Designing a nanobody against a Streptomyces M50 metallopeptidase

The target is an M50 family metallopeptidase from Streptomyces, possibly a single domain of it, with this sequence: MSDLRRAAEHEAAHAICAHVLGVRVRAVEVRSNGSGRTYYSREAWGAPRQMAPTTAAGDLWEREFSILPYIDEACSDLRDFERNHGLGALWQAERTARQILTRHRADVLRLADRLEREHFVRFT

The binder is a nanobody that starts as: EVQLVESGGGLVQPGRSLTLSCAASGFTLPIYFMGWYRQAPGKQRELVAAILGRLILYADSVKGRFTISRDNAKNSIYLQMNSLRPEDTALYYCAAGTLDSDSPYWGQGTQVTVSS

This is the structural model for those sequences.
């Protein structure tokens, strides 16, 4: 299984969740080594209600939505989540993200397909 | 009612070890995470280690030296702290998250002092 595909799905989940919640996504990037990043507009930094589910969405996708085998590694999403929101808020954030990812699973997979091919997708 | 009780803190020399314990009681909803935080004088409280289901998260500063573990039968977590440094000196708090609040429940804290 490709580290690139895993990263593509992970970052696509962040991006789709952000989009659905009204947070502007500027770009998404993935690399063949399995790393990736989603770039949000500056306004995201002042929108914790939207950003908490968005931040939780990547790891949540890998655990509950992806057909890829779940890798039980510590993840930067959880560190980012703790830093920005606190782990106490995680359950509700995941509940919101789960609702969004359930409804938009096909959108996540389509963006992941594109990311796997292109490695960088801009949304301007 | 809901209680988190820490124990095991103390004064130790650099390079030594301590084990912290936290027993949870009075919870009527599932605990989805438990963890250890610490606060040194003049600093913000920071995560040290947490267990979230099967996931374990460590602060970079303690990785390889500290180990978090859980005993589900006793509803308890432990923090094995090896190779202690003066920088580990802090009040260590147990935290637990449940479904009824976005804020975790906190224990009273146990002091760890690494000195001399």
């Amino acid at each position: 299984m490709s580290d690139l595909r895993r990263a593509a799905e992970h970052e696509a989940a962040h991006a789709i969740c952000a989009h659905v919640l009204g947070v502007r996504v500027r770009a998404v990037e993935v690399r063949s080594n399995g790393s990736g990043r989603t770039y949000y507009s500056r306004e995201a930094w002042g929108a914790p209600r939207q950003m908490a589910p968005t931040t939780a969405a990547g790891d949540l996708w890998e655990r509950e939505f992806s057909i890829l085998p779940y890798i039980d590694e510590a993840c930067s999403d959880l560190r980012d989540f703790e830093r920005n929101h606190g782990l106490g808020a995680l359950w509700q954030a995941e509940r919101t993200a789960r609702q969004i990812l359930t409804r938009h699973r096909a959108d996540v997979l389509r963006l992941a397909d594109r990311l796997e091919r292109e490695h960088f997708v801009r949304f301007t | 009612e809901v209680q988190l009780v820490e124990s095991g803190g103390g004064l130790v020399q650099p390079g030594r070890s301590l084990t912290l314990s936290c027993a949870a009681s009075g919870f009527t909803l599932p605990i989805y995470f438990m963890g250890w935080y610490r606060q040194a004088p003049g600093k913000q409280r920071e995560l040290v280690a947490a267990i979230l289901g099967r996931l374990i998260l460590y602060a970079d500063s303690v990785k390889g030296r500290f180990t978090i573990s859980r005993d589900n039968a006793k509803n308890s977590i432990y923090l094995q702290m090896n190779s202690l440094r003066p920088e580990d000196t802090a009040l260590y708090y147990c935290a637990a998250g449940t479904l009824d609040s976005d804020s975790p429940y906190w224990g009273q804290g146990t002091q760890v002092t690494v000195s001399s």

The site is mostly helical and includes target residues L78, R79, E82 and L87 through Q92, with E73 and A74 in a loop. Numbering is sequential along each chain, not by an antibody scheme. All structures and binding changes come from a model's assessment of each variant's interface, and none is measured. Substitutions are always in the binder, and each trial is compared with the best design so far, called the reference.

Problem 1. What do F33V and S101T do to the starting design?

Solution. Predicted affinity decreases sharply. In the reference, F33 in CDR1 rests against target L87, while S101 in CDR3 only grazes target G88. The variant cannot be placed reliably, so its contacts are unknown. Neither substitution is kept.

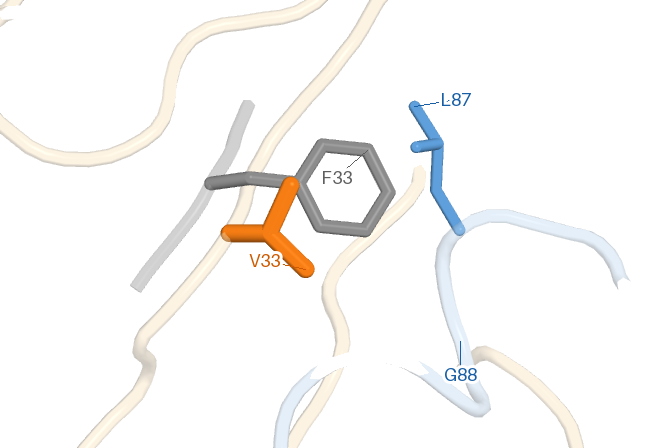
F33V beside target L87 and G88, with the old side chain gray, the new one orange and target residues blue. The close-ups each come from a single predicted structure, whose polar contacts are dashed; the text goes by what most predictions agree on, which may be fewer bonds.

Problem 2. How does the design fare with L29F and L99R?

Solution. It outperforms the start in silico and becomes the reference. Position 29 in CDR1 has no lasting target contact either way. At 99 in CDR3, arginine lies against target W91 as leucine did, and binder P104 gains contact with target G88. A positive charge can interact favorably with a tryptophan ring, which may explain the gain, though L29F could also contribute.

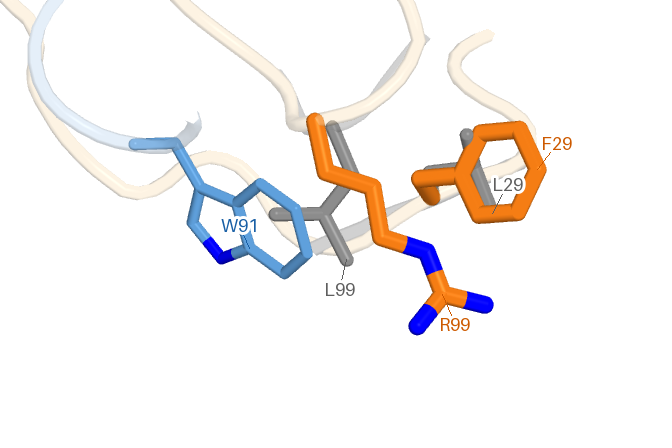
L99R and L29F, shown with target W91.

Problem 3. What follows from L55W and P104T?

Solution. The pair is expected to hurt and is dropped. In CDR2, W55 trades leucine's contact with target D72 for target D59, R63, Y70 and L78. In CDR3, T104 scarcely reaches target G88, where proline sat snugly. Binder Y32 and F33 also gain contacts, with target L90 and G88 respectively, so a broader interface need not be a better one.

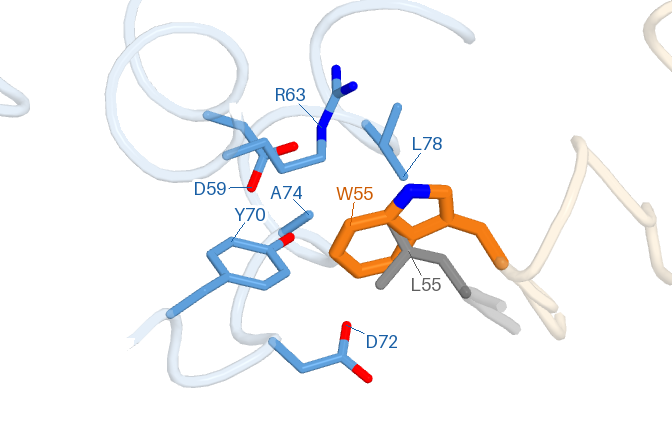
L55W among target D59, R63, Y70, D72 and L78.

Problem 4. What is the effect of Y32F with Y58E?

Solution. Predicted affinity increases, and both join L29F and L99R in the reference. In CDR1, F32 gives up tyrosine's hydrogen bonds to the backbone of target L87 and G88, and sits against G88 and W91. Position 58 in CDR2 keeps its backbone hydrogen bond to target R79. A plain ring may fit better at 32, or glutamate may complement the positive R79; this trial cannot separate the two.

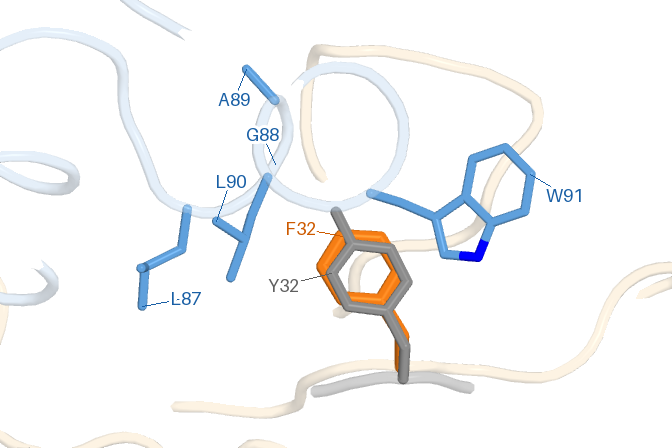
Y32F near target L87, G88 and W91.

Problem 5. How do L57V and R99L compare with this reference?

Solution. The variant is predicted to bind far more weakly. The shorter V57 in CDR2 keeps target L78 but loses R79. L99 still meets target W91 but lacks the backbone hydrogen bond that R99 now makes to target Q92. Either loss could matter, and the reference stands.

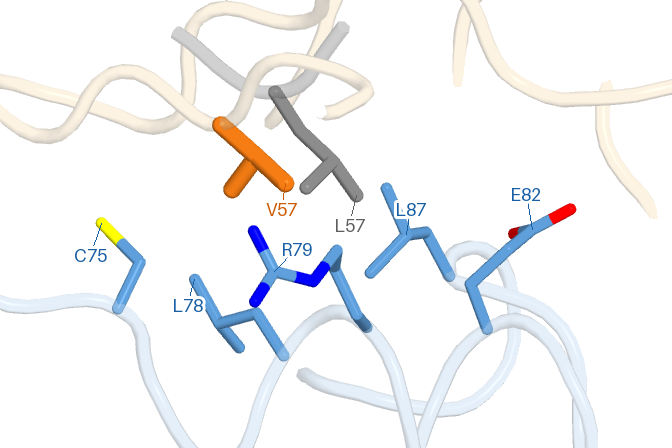
L57V with target L78, R79 and E82.

Problem 6. What happens with F32Y and I56T?

Solution. This design underperforms in silico and is set aside. Y32 regains its hydrogen bonds to the backbone of target L87 and G88 and touches L90 and W91. T56 in CDR2 brushes target C75, where isoleucine had no stable contact. Perhaps the tyrosine's bonds do not repay the cost of taking its hydroxyl out of water.

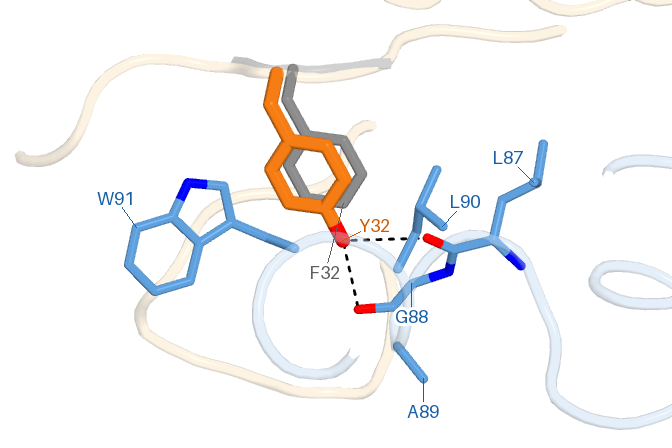
F32Y alongside target L87, G88, L90 and W91.

Problem 7. What comes of F33Y and S101E?

Solution. They are predicted to destabilize the complex greatly and are discarded. Y33 still lies against target L87, and E101 skims target G88 as serine did. However, framework Y37 loses its hydrogen bond and packing with target E82, which binder L57 now touches. The pair may shift how the nanobody sits.

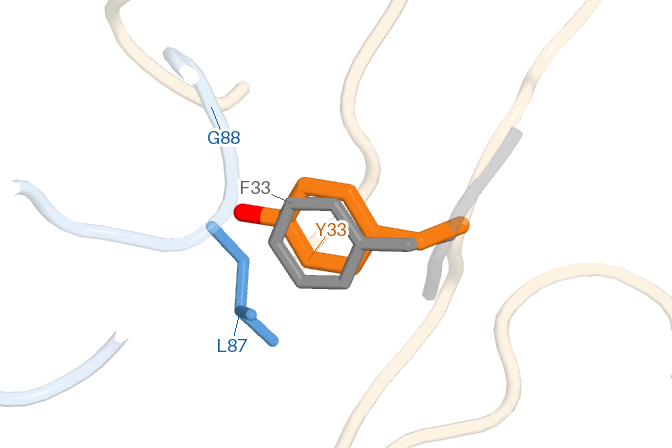
F33Y next to target L87 and G88.

Problem 8. What if F32Y comes with L57I?

Solution. Predicted affinity decreases, so the reference stays. Y32 again bonds to the backbone of target L87 and G88. I57 keeps target L78 but exchanges R79 for L87, suggesting that side-chain shape matters here even at equal size.

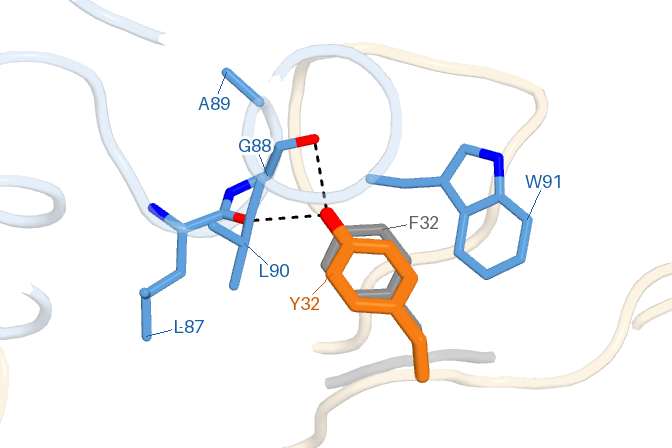
F32Y with target L87 through W91.

Problem 9. What results from F32Y together with R99L?

Solution. The double reversion underperforms by a wide margin in silico and is dropped. Y32 recovers its bonds to the target backbone, while L99 keeps target W91 but loses the hydrogen bond to Q92. Both trials that restore L99 fall steeply, which hints that arginine matters.

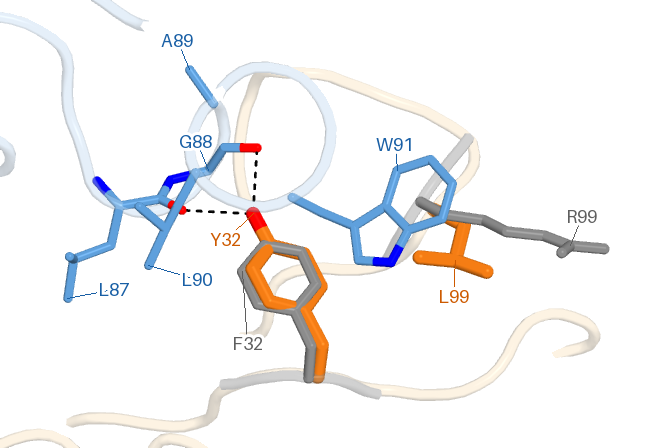
F32Y and R99L around target L87, G88 and W91.

Problem 10. How does the complex respond to L57Q and R99E?

Solution. Much weaker binding is predicted, and neither is kept. No dependable arrangement emerges to compare with L57 on target L78 and R79, or R99 on target W91 and Q92. Plausibly, glutamine is too polar for L78, and a negative charge suits the face of W91 poorly.

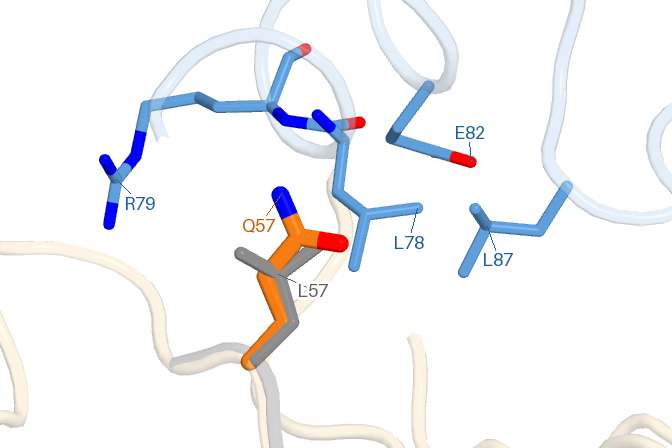
L57Q, laid onto the earlier design's pose, with target L78 and R79.

Problem 11. What do F32Y and L57V do together?

Solution. They are expected to hurt, leaving the reference unchanged. Y32 touches target W91 but loses G88, this time without bonding to the backbone. V57 again falls short of target R79. A new contact between binder L55 and target Y70 apparently does not compensate.

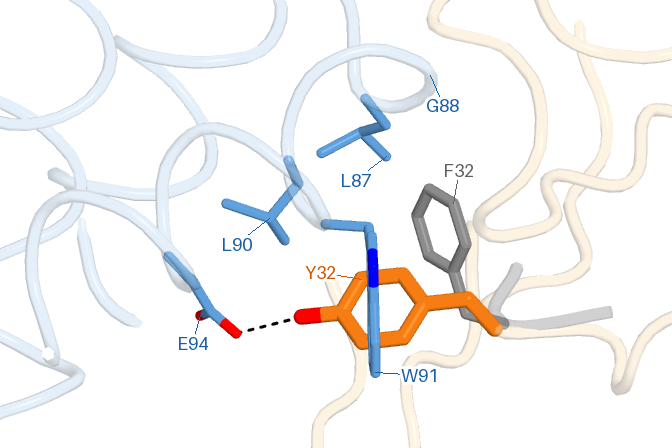
F32Y near target G88, W91 and E94.

Problem 12. Where do R99Y and S101T lead?

Solution. The variant is predicted to bind more weakly and is set aside. Y99 lies against target W91 without the backbone hydrogen bond to Q92, and T101, like serine, hardly meets target G88. Covering W91 may be only part of what arginine provides.

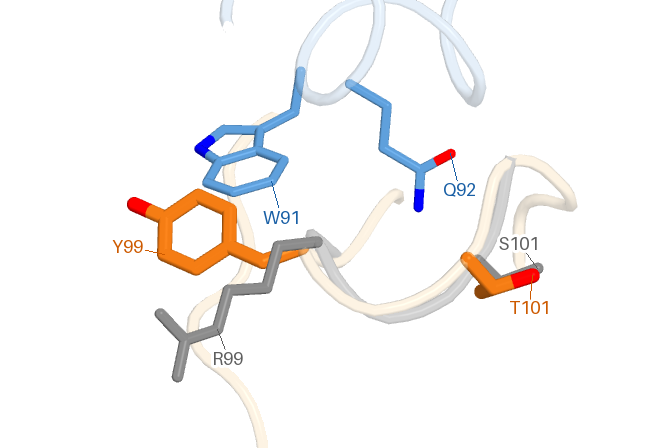
R99Y and S101T with target W91 and Q92.

Problem 13. What changes with F33I and P104Q?

Solution. Predicted affinity decreases steeply, and both are discarded. I33 still touches target L87, but binder L52 no longer does. Q104 stays against target G88 and adds hydrogen bonds to the backbone of L87 and G88. Looser nonpolar packing around L87 may outweigh those bonds.

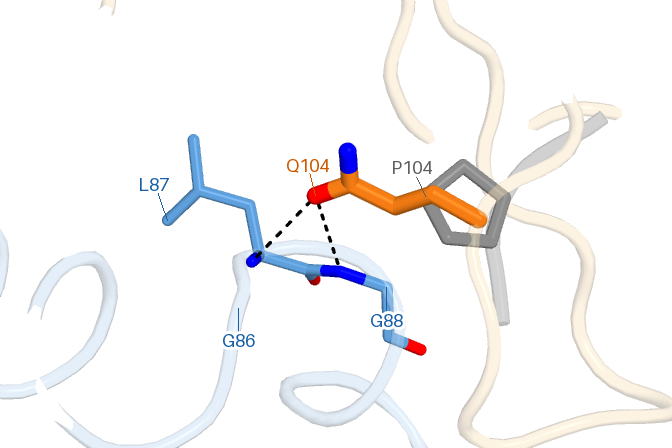
P104Q beside target G86, L87 and G88.

Problem 14. How does F33Y fare alongside L57V?

Solution. The combination underperforms in silico and is not carried forward. Y33 preserves the contact with target L87, while V57 holds target L78 and loses R79. That loss may contribute, but the contacts show no cost for the tyrosine.

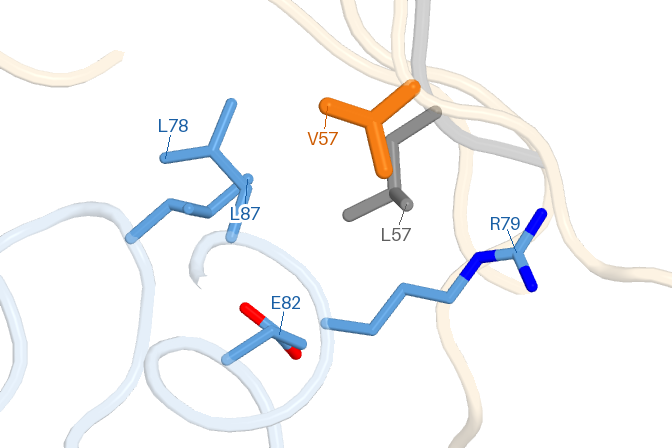
L57V near target L78, R79, E82 and L87.

Problem 15. What about F33W with D102L?

Solution. These are expected to hurt considerably, so the reference holds. W33 stays on target L87 and adds a hydrogen bond to its backbone. L102 in CDR3 keeps the backbone-to-backbone bond with target A89, but its packing moves from A89 to Q92. Binder R54 gains a salt bridge with target D72, which binder L55 also touches, while binder F32 leaves target G88. The new side chains may displace the CDR1 loop.

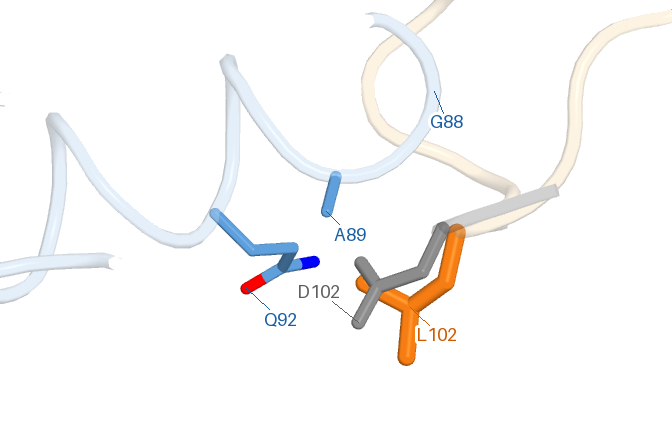
D102L with target G88, A89 and Q92.

Problem 16. What is the result of F32Y plus F33Y?

Solution. Strong destabilization of the complex is predicted, and neither is kept. Y32 bonds to the backbone of target L87 and G88, and Y33 remains on L87. Yet binder Y37 loses target E82, as in trial 7, and binder R99 loses its bond to target Q92. The added hydroxyls seem to disturb contacts beyond their own.

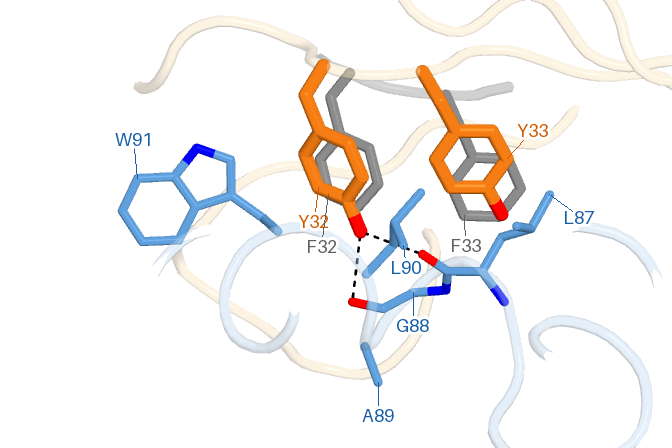
F32Y and F33Y alongside target L87 through W91.

The best design is that of trial 4, carrying L29F, Y32F, Y58E and L99R. It is predicted to bind far more tightly than the start, with moderate confidence in the modelled interface. Its sequence is: EVQLVESGGGLVQPGRSLTLSCAASGFTFPIFFMGWYRQAPGKQRELVAAILGRLILEADSVKGRFTISRDNAKNSIYLQMNSLRPEDTALYYCAAGTRDSDSPYWGQGTQVTVSS

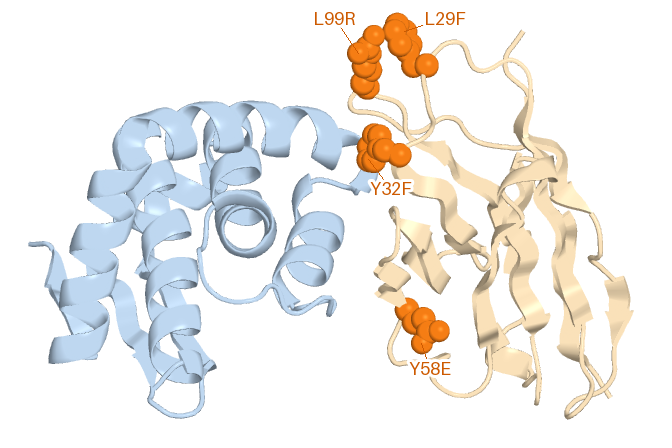
The whole final complex, with the target pale blue, the binder pale orange and side chains that differ from the start as orange spheres.

Because substitutions come in pairs, preferences at single positions are inferences. The predictions favor nonpolar cover for target L87, G88 and W91, supplied by phenylalanines at binder 32 and 33, leucine at 52 and proline at 104. They favor arginine at 99, against target W91 with its backbone bonded to Q92, and leucine at 57, spanning target L78 and R79. Polar contacts complete the site: binder Y37 bonds to target E82, which binder L47 also touches; the binder's E58 backbone and D60 carboxylate engage target R79; and binder D102 pairs backbones with target A89.

The predictions disfavor variants with tyrosine at 32, with valine, isoleucine, tyrosine or tryptophan at 33, or with any tested replacement of L57 or R99. Above all, they argue against pursuing extra hydrogen bonds or bulk at the expense of the existing fit.